# Designing a minibinder for Phylloplanin

The target is Phylloplanin from Fraxinus pennsylvanica.

Target sequence: MALSIADATILPDPIIGPVTVIINGTLYCTVNGGLGVNGSATPAFTDALVQLRCRERTVVVASAITNSTGMFAINFRPSPLIFVGLIGGSCQLRVATPLVRCNSTLPSDRFLVSTGLRSRGTAFSGTSITVNIVPDGFTLSAQN

Starting binder sequence: QIIFDFNVETDPDAAMNVLVALYFSATDSSTKRKIKRQLKKAKRYWKKKGKDVKDFKKVLKALD

Backbone model:
Amino acid sequence: MALSIADATILPDPIIGPVTVIINGTLYCTVNGGLGVNGSATPAFTDALVQLRCRERTVVVASAITNSTGMFAINFRPSPLIFVGLIGGSCQLRVATPLVRCNSTLPSDRFLVSTGLRSRGTAFSGTSITVNIVPDGFTLSAQN
Amino acid sequence: QIIFDFNVETDPDAAMNVLVALYFSATDSSTKRKIKRQLKKAKRYWKKKGKDVKDFKKVLKALD
Repeated sequence: MALSIADATILPDPIIGPVTVIINGTLYCTVNGGLGVNGSATPAFTDALVQLRCRERTVVVASAITNSTGMFAINFRPSPLIFVGLIGGSCQLRVATPLVRCNSTLPSDRFLVSTGLRSRGTAFSGTSITVNIVPDGFTLSAQN
Repeated sequence: QIIFDFNVETDPDAAMNVLVALYFSATDSSTKRKIKRQLKKAKRYWKKKGKDVKDFKKVLKALD
């Protein structure tokens, strides 16, 4: 017996594959990782290691490195507990590369962490489901 | 209506993730409730097959 979901459209052949999560963002060389007073001229935080940490920040689930414009994309297939935790707020991004690397006047002993993660939407492509997630913003960690 | 063969009978992790994704995509409580019922049905199916359903229980609790 197939499962049914009310209010759903009829799909001609719904062989559903695993859900993929894509977490996107852009990092700049500022104390909150965002644009500074110079707007688009703010230096990008390039080659920074961005980690998704779950289960009270103790498990690195996935990672990515920022490109030349400071953009990153983490792409992975979560386990069910990681996925529900991610949407439910028990995961956090951590920029494991310190800000001092891109601006020597910035702190060397603290790291950017996301202040929240939110879903931007869910896309269907053939048999695939993709959930797009973005950070609300970043702040400096109180400690490592 | 969607008649999904989510492969709930072959891949419980995929079934959980799809239903959770649909749950958070839904905009109304009636649809969310129906999706939760589908999660419970999938849990019962896999329990009958002798599979450990701890993950199903934890996922359902997180949607409360």

Every structure here is a computer model, and every binding outcome is a prediction drawn from such models rather than a measurement.

## 1. Candidate N17S/A21E

Problem: In the binder's first helix, Asn17 lies against target Val19, Pro80 and Phe83 and hydrogen-bonds to the target backbone at Pro78. Binder Ala21 also meets Phe83. Does N17S/A21E compromise predicted binding relative to the starting design?

Solution: Yes, severely. The model cannot place this candidate reliably. Serine may be too short to replace asparagine, and glutamate brings charge to a nonpolar patch, but their effects cannot be separated.

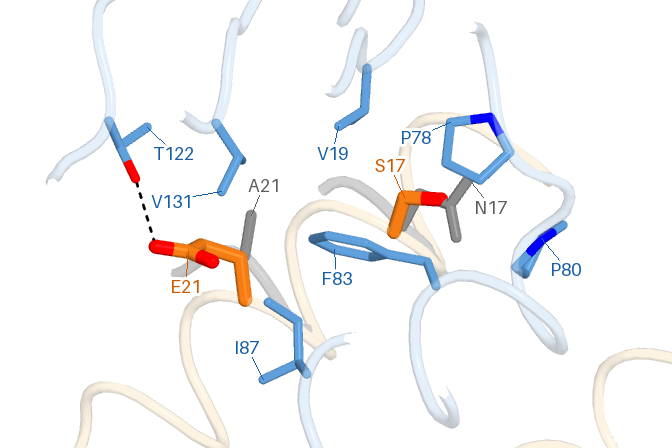
N17S/A21E near target Val19, Pro78, Pro80 and Phe83, with old side chains gray, new ones orange and target residues blue. In every panel, a dashed line is a polar contact in that particular model; some don't hold up in repeat predictions, and the text doesn't count them.

## 2. Candidate F6Y/E9T/T31D

Problem: Binder loop residue Phe6 rests on target Leu3, while Glu9 and second-helix Thr31 only graze target Met1 and Asp7, respectively. Does F6Y/E9T/T31D strengthen predicted binding over the current lead, still the starting design?

Solution: No, it roughly matches the lead, which stays. The binder shifts, Tyr6 meets target Ile16, and Thr9 and Asp31 find no lasting partner. One nonpolar contact may simply replace another.

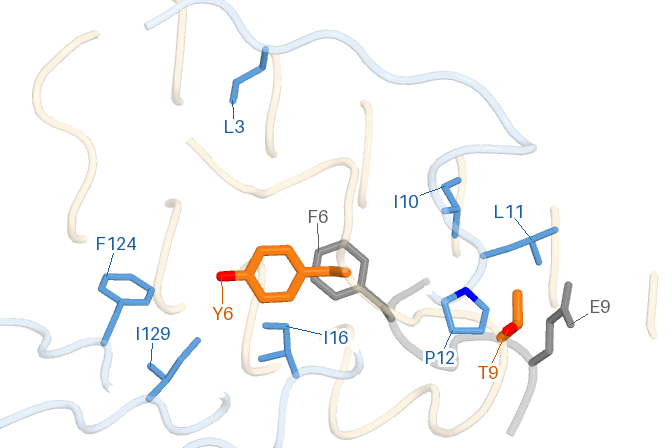
F6Y and E9T, with target residues including Leu3, Leu11 and Ile16.

## 3. Candidate I2L/D13G/A21S

Problem: Binder Ile2 brushes target Leu11, and in the first helix Asp13 and Ala21 touch target Pro80 and Phe83, respectively. How does I2L/D13G/A21S compare with the current lead in predicted affinity?

Solution: It falls far short, with no dependable bound arrangement. Glycine could loosen the helix and serine could suit Phe83 poorly, though neither is tested alone.

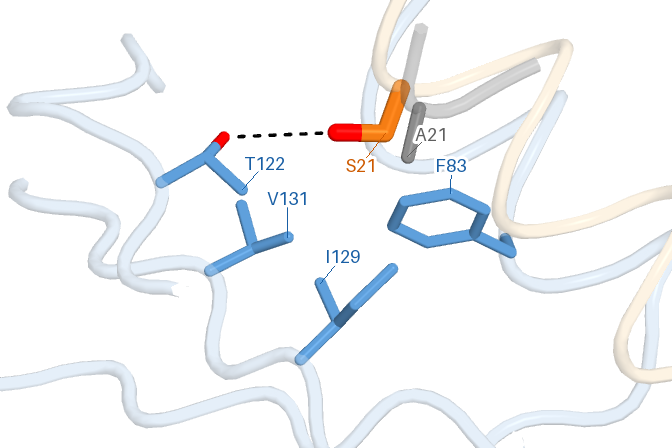
A21S beside target Phe83, Thr122, Ile129 and Val131.

## 4. Candidate K34W

Problem: Lys34, in the binder's second helix, makes glancing contact with target Ala6. Does K34W compromise predicted binding?

Solution: Yes, it does, and the lead stays. The binder moves and its Asn7 reaches target Ile16, but Trp34 merely skims target Ala8. The large ring apparently finds nowhere to bury itself.

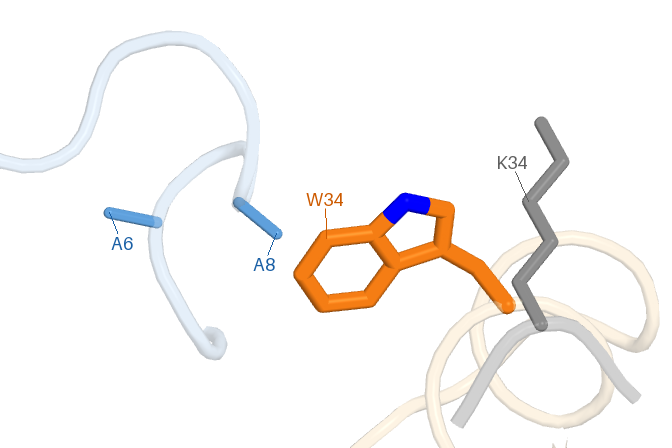
K34W near target Ala6 and Ala8.

## 5. Candidate I2F

Problem: Ile2, at the binder's N-terminal end, has only its faint contact with target Leu11. Does I2F bring stronger predicted binding?

Solution: No, the result is about level, and the lead is unchanged. The binder repositions and Phe2 holds no consistent contact, suggesting that this position contributes little.

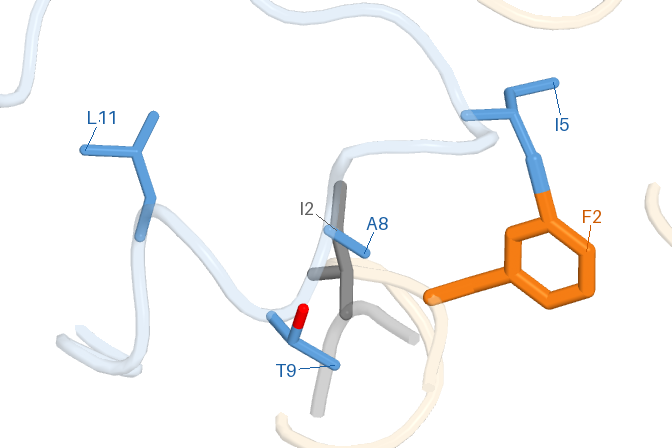
I2F with target Ile5, Ala8, Thr9 and Leu11.

## 6. Candidate V8S

Problem: Binder loop residue Val8 leans on target Leu3. How does V8S compare with the current lead in predicted affinity?

Solution: It outperforms the lead and replaces it. Ser8 has no stable partner. As the binder shifts, its Ala26 gains target Ile5 and its Asp55 leaves target Leu81. The contacts do not clearly explain the gain, though releasing the loop from Leu3 may allow a better overall fit.

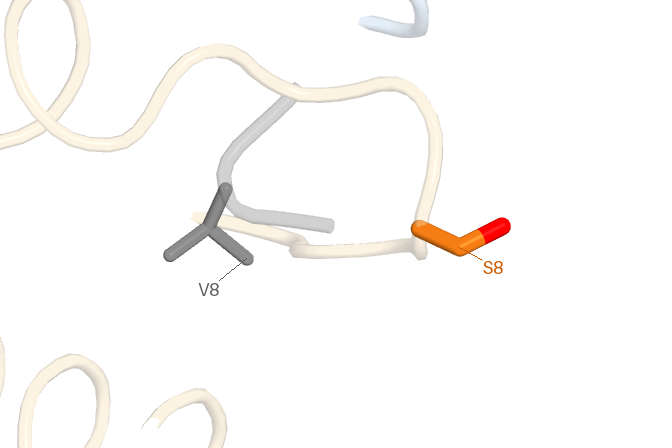
V8S, with the old binder laid onto the new pose and no target residue close enough to draw.

## 7. Candidate A14D/A21L

Problem: In the binder's first helix, Ala14 touches target Ile16 and Ala21 touches target Phe83. Does A14D/A21L compromise predicted binding?

Solution: No, it is an improvement, and both substitutions join V8S in the lead. Asp14 lies against target Gly17 and forms a salt bridge with target Arg77, as binder Asp11 now does too. Leu21 spans target Phe83 and Val131, and binder Phe24 gains target Gly88. Charge pairing and fuller nonpolar packing plausibly outweigh lost contacts with target Ile5, Pro80 and Ile129, but neither substitution can be credited alone.

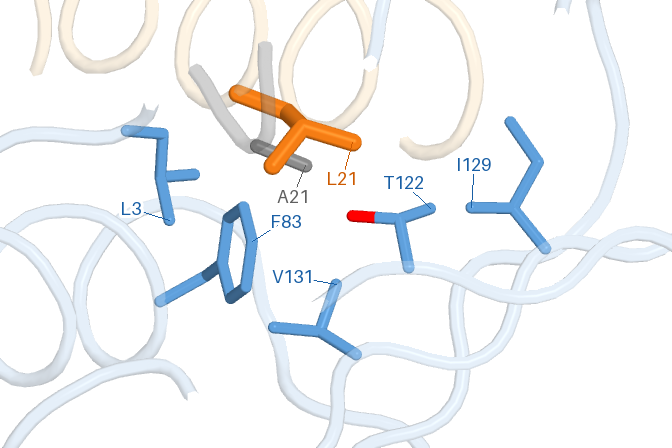
A21L among target residues including Phe83, Ile129 and Val131.

## 8. Candidate D14G/A15L

Problem: Binder Asp14 touches target Gly17 and pairs with Arg77, while binder Ala15 grazes target Ile16. Does D14G/A15L bring stronger predicted binding?

Solution: No, it weakens sharply, and the lead stays. Gly14 and Leu15 make only slight contact. The binder shifts and its loop gains contacts along target Ile15 to Gly17, but the salt bridges to Arg77 disappear, including that from binder Asp11. Their loss, perhaps with glycine destabilizing the helix, is a likely cause.

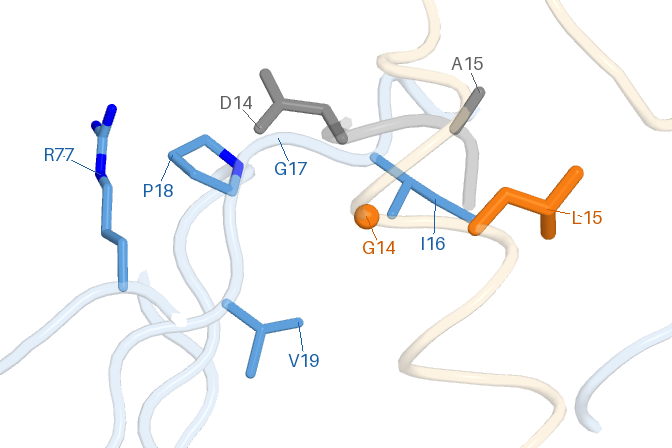
D14G/A15L near target Ile16, Gly17 and Arg77.

## 9. Candidate A26L/V59L/L63I

Problem: Binder loop residue Ala26 has no regular partner. In the third helix, Val59 sits against target Pro80 and Leu63 against target Val84. How does A26L/V59L/L63I compare with the current lead in predicted affinity?

Solution: It falls well short and is dropped. In a shifted arrangement, Leu59 moves to Val84, while Leu26 and Ile63 hold no lasting contact. Binder Leu21 gains target Ile129, but binder Ala62 loses Val84 and Phe24 loses target Gly88. All the replacements are nonpolar, so shape may be the difficulty.

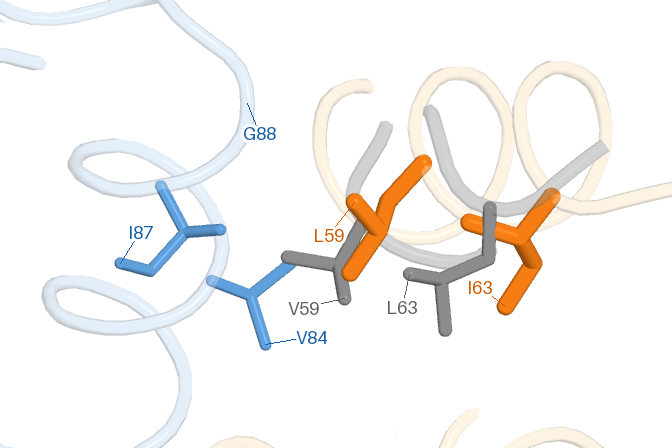
V59L and L63I near target Val84, Ile87 and Gly88, with the old binder laid onto the new pose.

## 10. Candidate D13I/V20E/S25Q

Problem: Along the binder's first helix, Asp13 meets target Pro80, Val20 meets target Phe83 and Val84, and Ser25 brushes target Ser4 and Ile5. Does D13I/V20E/S25Q compromise predicted binding?

Solution: Yes, greatly, and the lead stays. No trustworthy complex emerges. Burying glutamate against Phe83 and Val84 would be costly, although the other substitutions may share the blame.

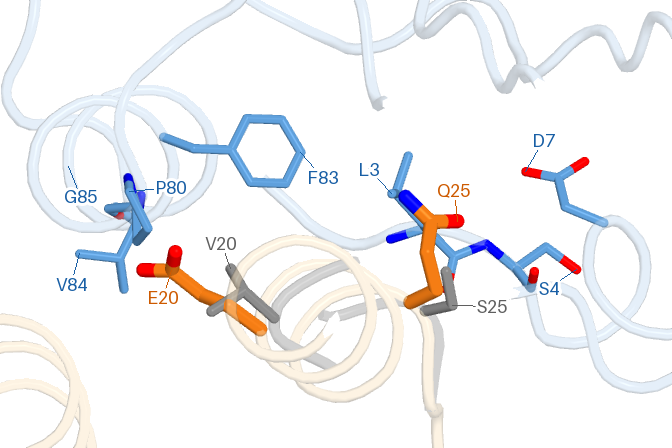
S25Q and V20E near target Ser4, Phe83 and Val84, with the variant laid onto the earlier design's pose.

## 11. Candidate E9F/V20I/K58E

Problem: Binder loop residue Glu9 has no consistent contact, Val20 touches target Phe83 and Val84, and third-helix Lys58 rests on target Leu81. Does E9F/V20I/K58E bring stronger predicted binding?

Solution: Yes, and all three substitutions enter the lead. Phe9 covers target Ile15 and Ile16, Ile20 adds target Pro80 to valine's partners, and Glu58 keeps Leu81. Binder Asn17 regains Pro80 and Leu21 reaches target Ile129, while Phe4 leaves Ile16. Greater nonpolar burial probably helps, though individual contributions are unresolved.

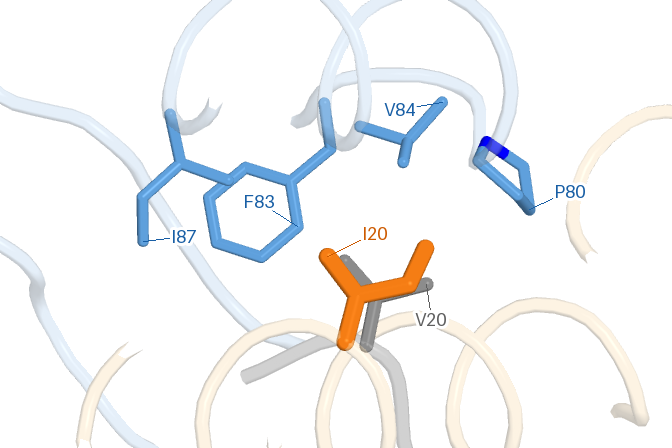
V20I beside target Pro80, Phe83, Val84 and Ile87.

## 12. Candidate I20Y/E58W/A62F

Problem: Binder Ile20 nestles against target Pro80, Phe83 and Val84. In the third helix, Glu58 touches target Leu81 and Ala62 touches Val84. How does I20Y/E58W/A62F compare with the current lead in predicted affinity?

Solution: It falls far below and is discarded. Tyr20 trades Pro80 for target Ile87, Trp58 adds Val84, and Phe62 retains Val84. Binder Asn17 and Val59 also lose Pro80, and Phe24 loses target Gly88. Together, the bulky rings may prevent the helices from seating closely.

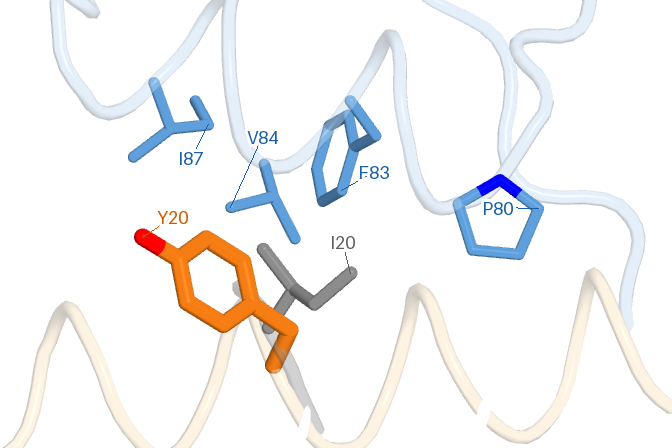
I20Y with target Pro80, Phe83, Val84 and Ile87.

## 13. Candidate F9L/V18I/L21K

Problem: Binder Phe9 covers target Ile15 and Ile16, Val18 skims target Ile15, Val19 and Ile129, and Leu21 contacts target Phe83, Ile129 and Val131. Does F9L/V18I/L21K compromise predicted binding?

Solution: Yes, and the lead stays. The binder shifts, Leu9 keeps only Ile16, and Ile18 settles against Ile16 and Ile129. Lys21 touches Phe83, Val131 and target Ile87. Its charge in these oily surroundings, or the reduced coverage at position 9, could explain the decline.

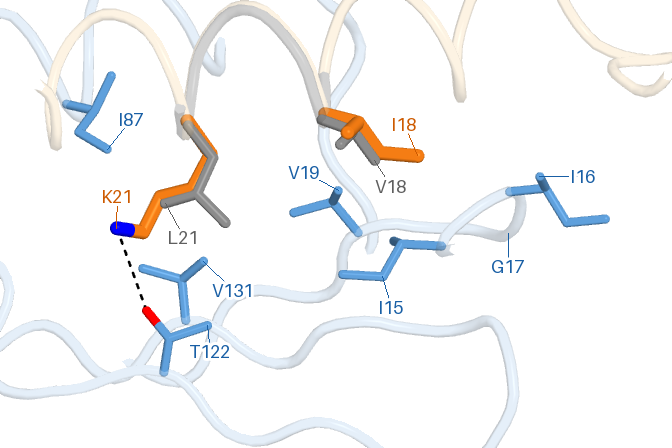
L21K and V18I, with target residues including Ile16, Ile87 and Val131.

## 14. Candidate S8Y

Problem: Binder loop residue Ser8 now lightly touches target Ile16. Does S8Y bring stronger predicted binding?

Solution: No, it about matches the lead, so serine stays. Tyr8 meets target Leu11 and Asp13, and its backbone hydrogen-bonds to that of Ile16. With the accompanying shift, binder Thr10 gains target Ile15 but Leu21 loses target Ile129. The gains and losses may cancel.

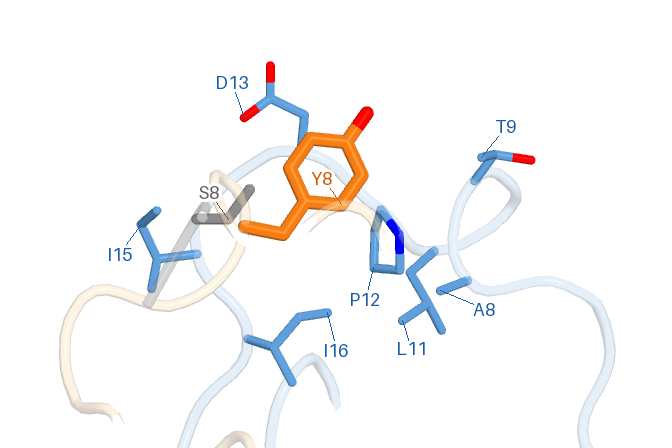
S8Y near target Leu11, Asp13, Ile15 and Ile16.

## 15. Candidate N17G/L63W

Problem: Binder Asn17 contacts target Val19, Pro80 and Phe83 and hydrogen-bonds to the Pro78 backbone, while binder Leu63 rests on target Val84. How does N17G/L63W compare with the current lead in predicted affinity?

Solution: It is much weaker and is set aside. Gly17 loses the hydrogen bond and only brushes Val19 and Phe83, and Trp63 finds no firm contact. As with serine earlier, shrinking Asn17 accompanies a steep drop, suggesting an anchoring role, although both candidates carry a second substitution.

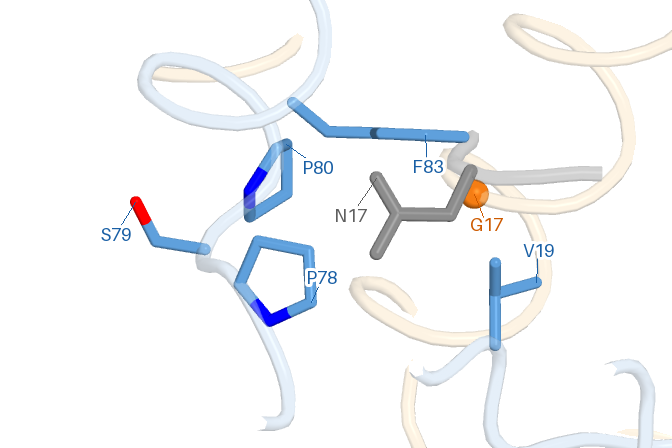
N17G beside target Val19, Pro78, Pro80 and Phe83.

## 16. Candidate I2P

Problem: In the current lead, binder Ile2 has no persistent contact with the target. Does I2P compromise predicted binding?

Solution: No, it roughly matches the lead, which keeps isoleucine. Pro2 also lacks a steady partner. As with phenylalanine, the tolerance probably reflects a position outside the main interface.

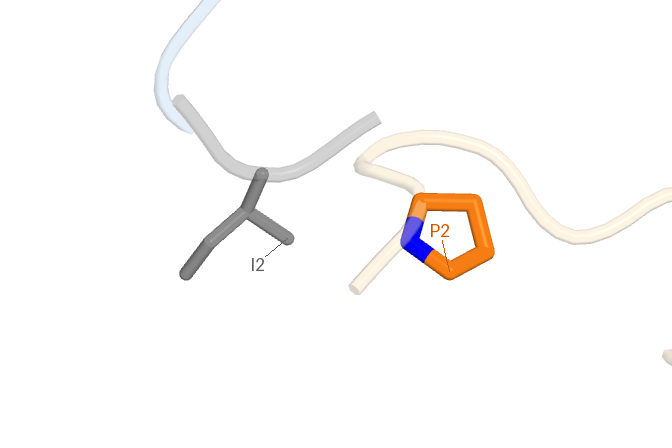
I2P, with the old binder laid onto the new pose and no target residue near enough to show.

## 17. Candidate F4L/I20A

Problem: Binder loop residue Phe4 has no regular partner, while Ile20 lies against target Pro80, Phe83 and Val84. Does F4L/I20A bring stronger predicted binding?

Solution: No, it weakens, and the lead stays. Leu4 remains unengaged and Ala20 keeps only Phe83. The binder shifts, bringing its Phe24 and Val59 onto Val84, but its Asn17, Leu21 and Leu22 lose target Pro80, Ile129 and Ile5, respectively. Alanine probably underfills the space, though F4L could also contribute.

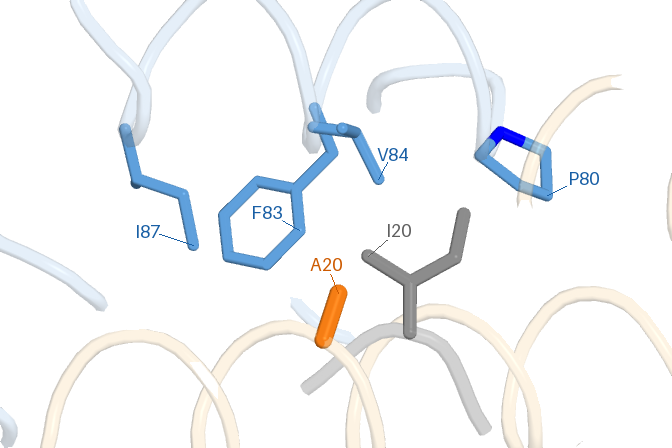
I20A with target Pro80, Phe83, Val84 and Ile87.

## What this target wants from a binder

The best design is candidate 11, carrying V8S/E9F/A14D/V20I/A21L/K58E. It is predicted to bind far better than the starting design, with a confidently modelled interface.

Final binder sequence: QIIFDFNSFTDPDDAMNVLILLYFSATDSSTKRKIKRQLKKAKRYWKKKGKDVKDFKEVLKALD

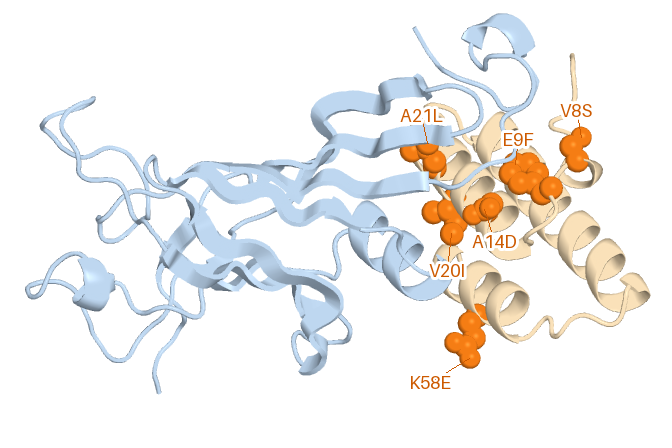
The whole final complex, with the target pale blue, the binder pale orange and side chains that differ from the start as orange spheres.

The predictions favor close nonpolar packing around target Pro80, Phe83 and Val84. The binder's first helix supplies medium-sized aliphatic side chains, Ile20 and Leu21, the latter also reaching target Ile129 and Val131. Binder Asp13 and Met16 flank Pro80, and Phe24 covers target Ile87 and Gly88. From the third helix, Glu58 meets target Leu81, and the nonpolar Val59, Ala62 and Leu63 complete the contact with Pro80 and Val84.

The models also favor binder Asn17 for its hydrogen bond to the target Pro78 backbone, acidic residues at binder positions 11 and 14 facing target Arg77, and phenylalanine at position 9 over target Ile15 and Ile16. Binder position 8 does better with serine than valine and also accepts tyrosine, while position 2 is tolerant.

The predictions disfavor charge at binder positions 20 and 21, glycine at 13, 14 or 17, alanine at 20, and bulky rings crowded around target Val84. Most of this evidence comes from combined substitutions, so the pattern is firmer than any single assignment. Tryptophan at binder position 34, tested alone, also lowers predicted affinity.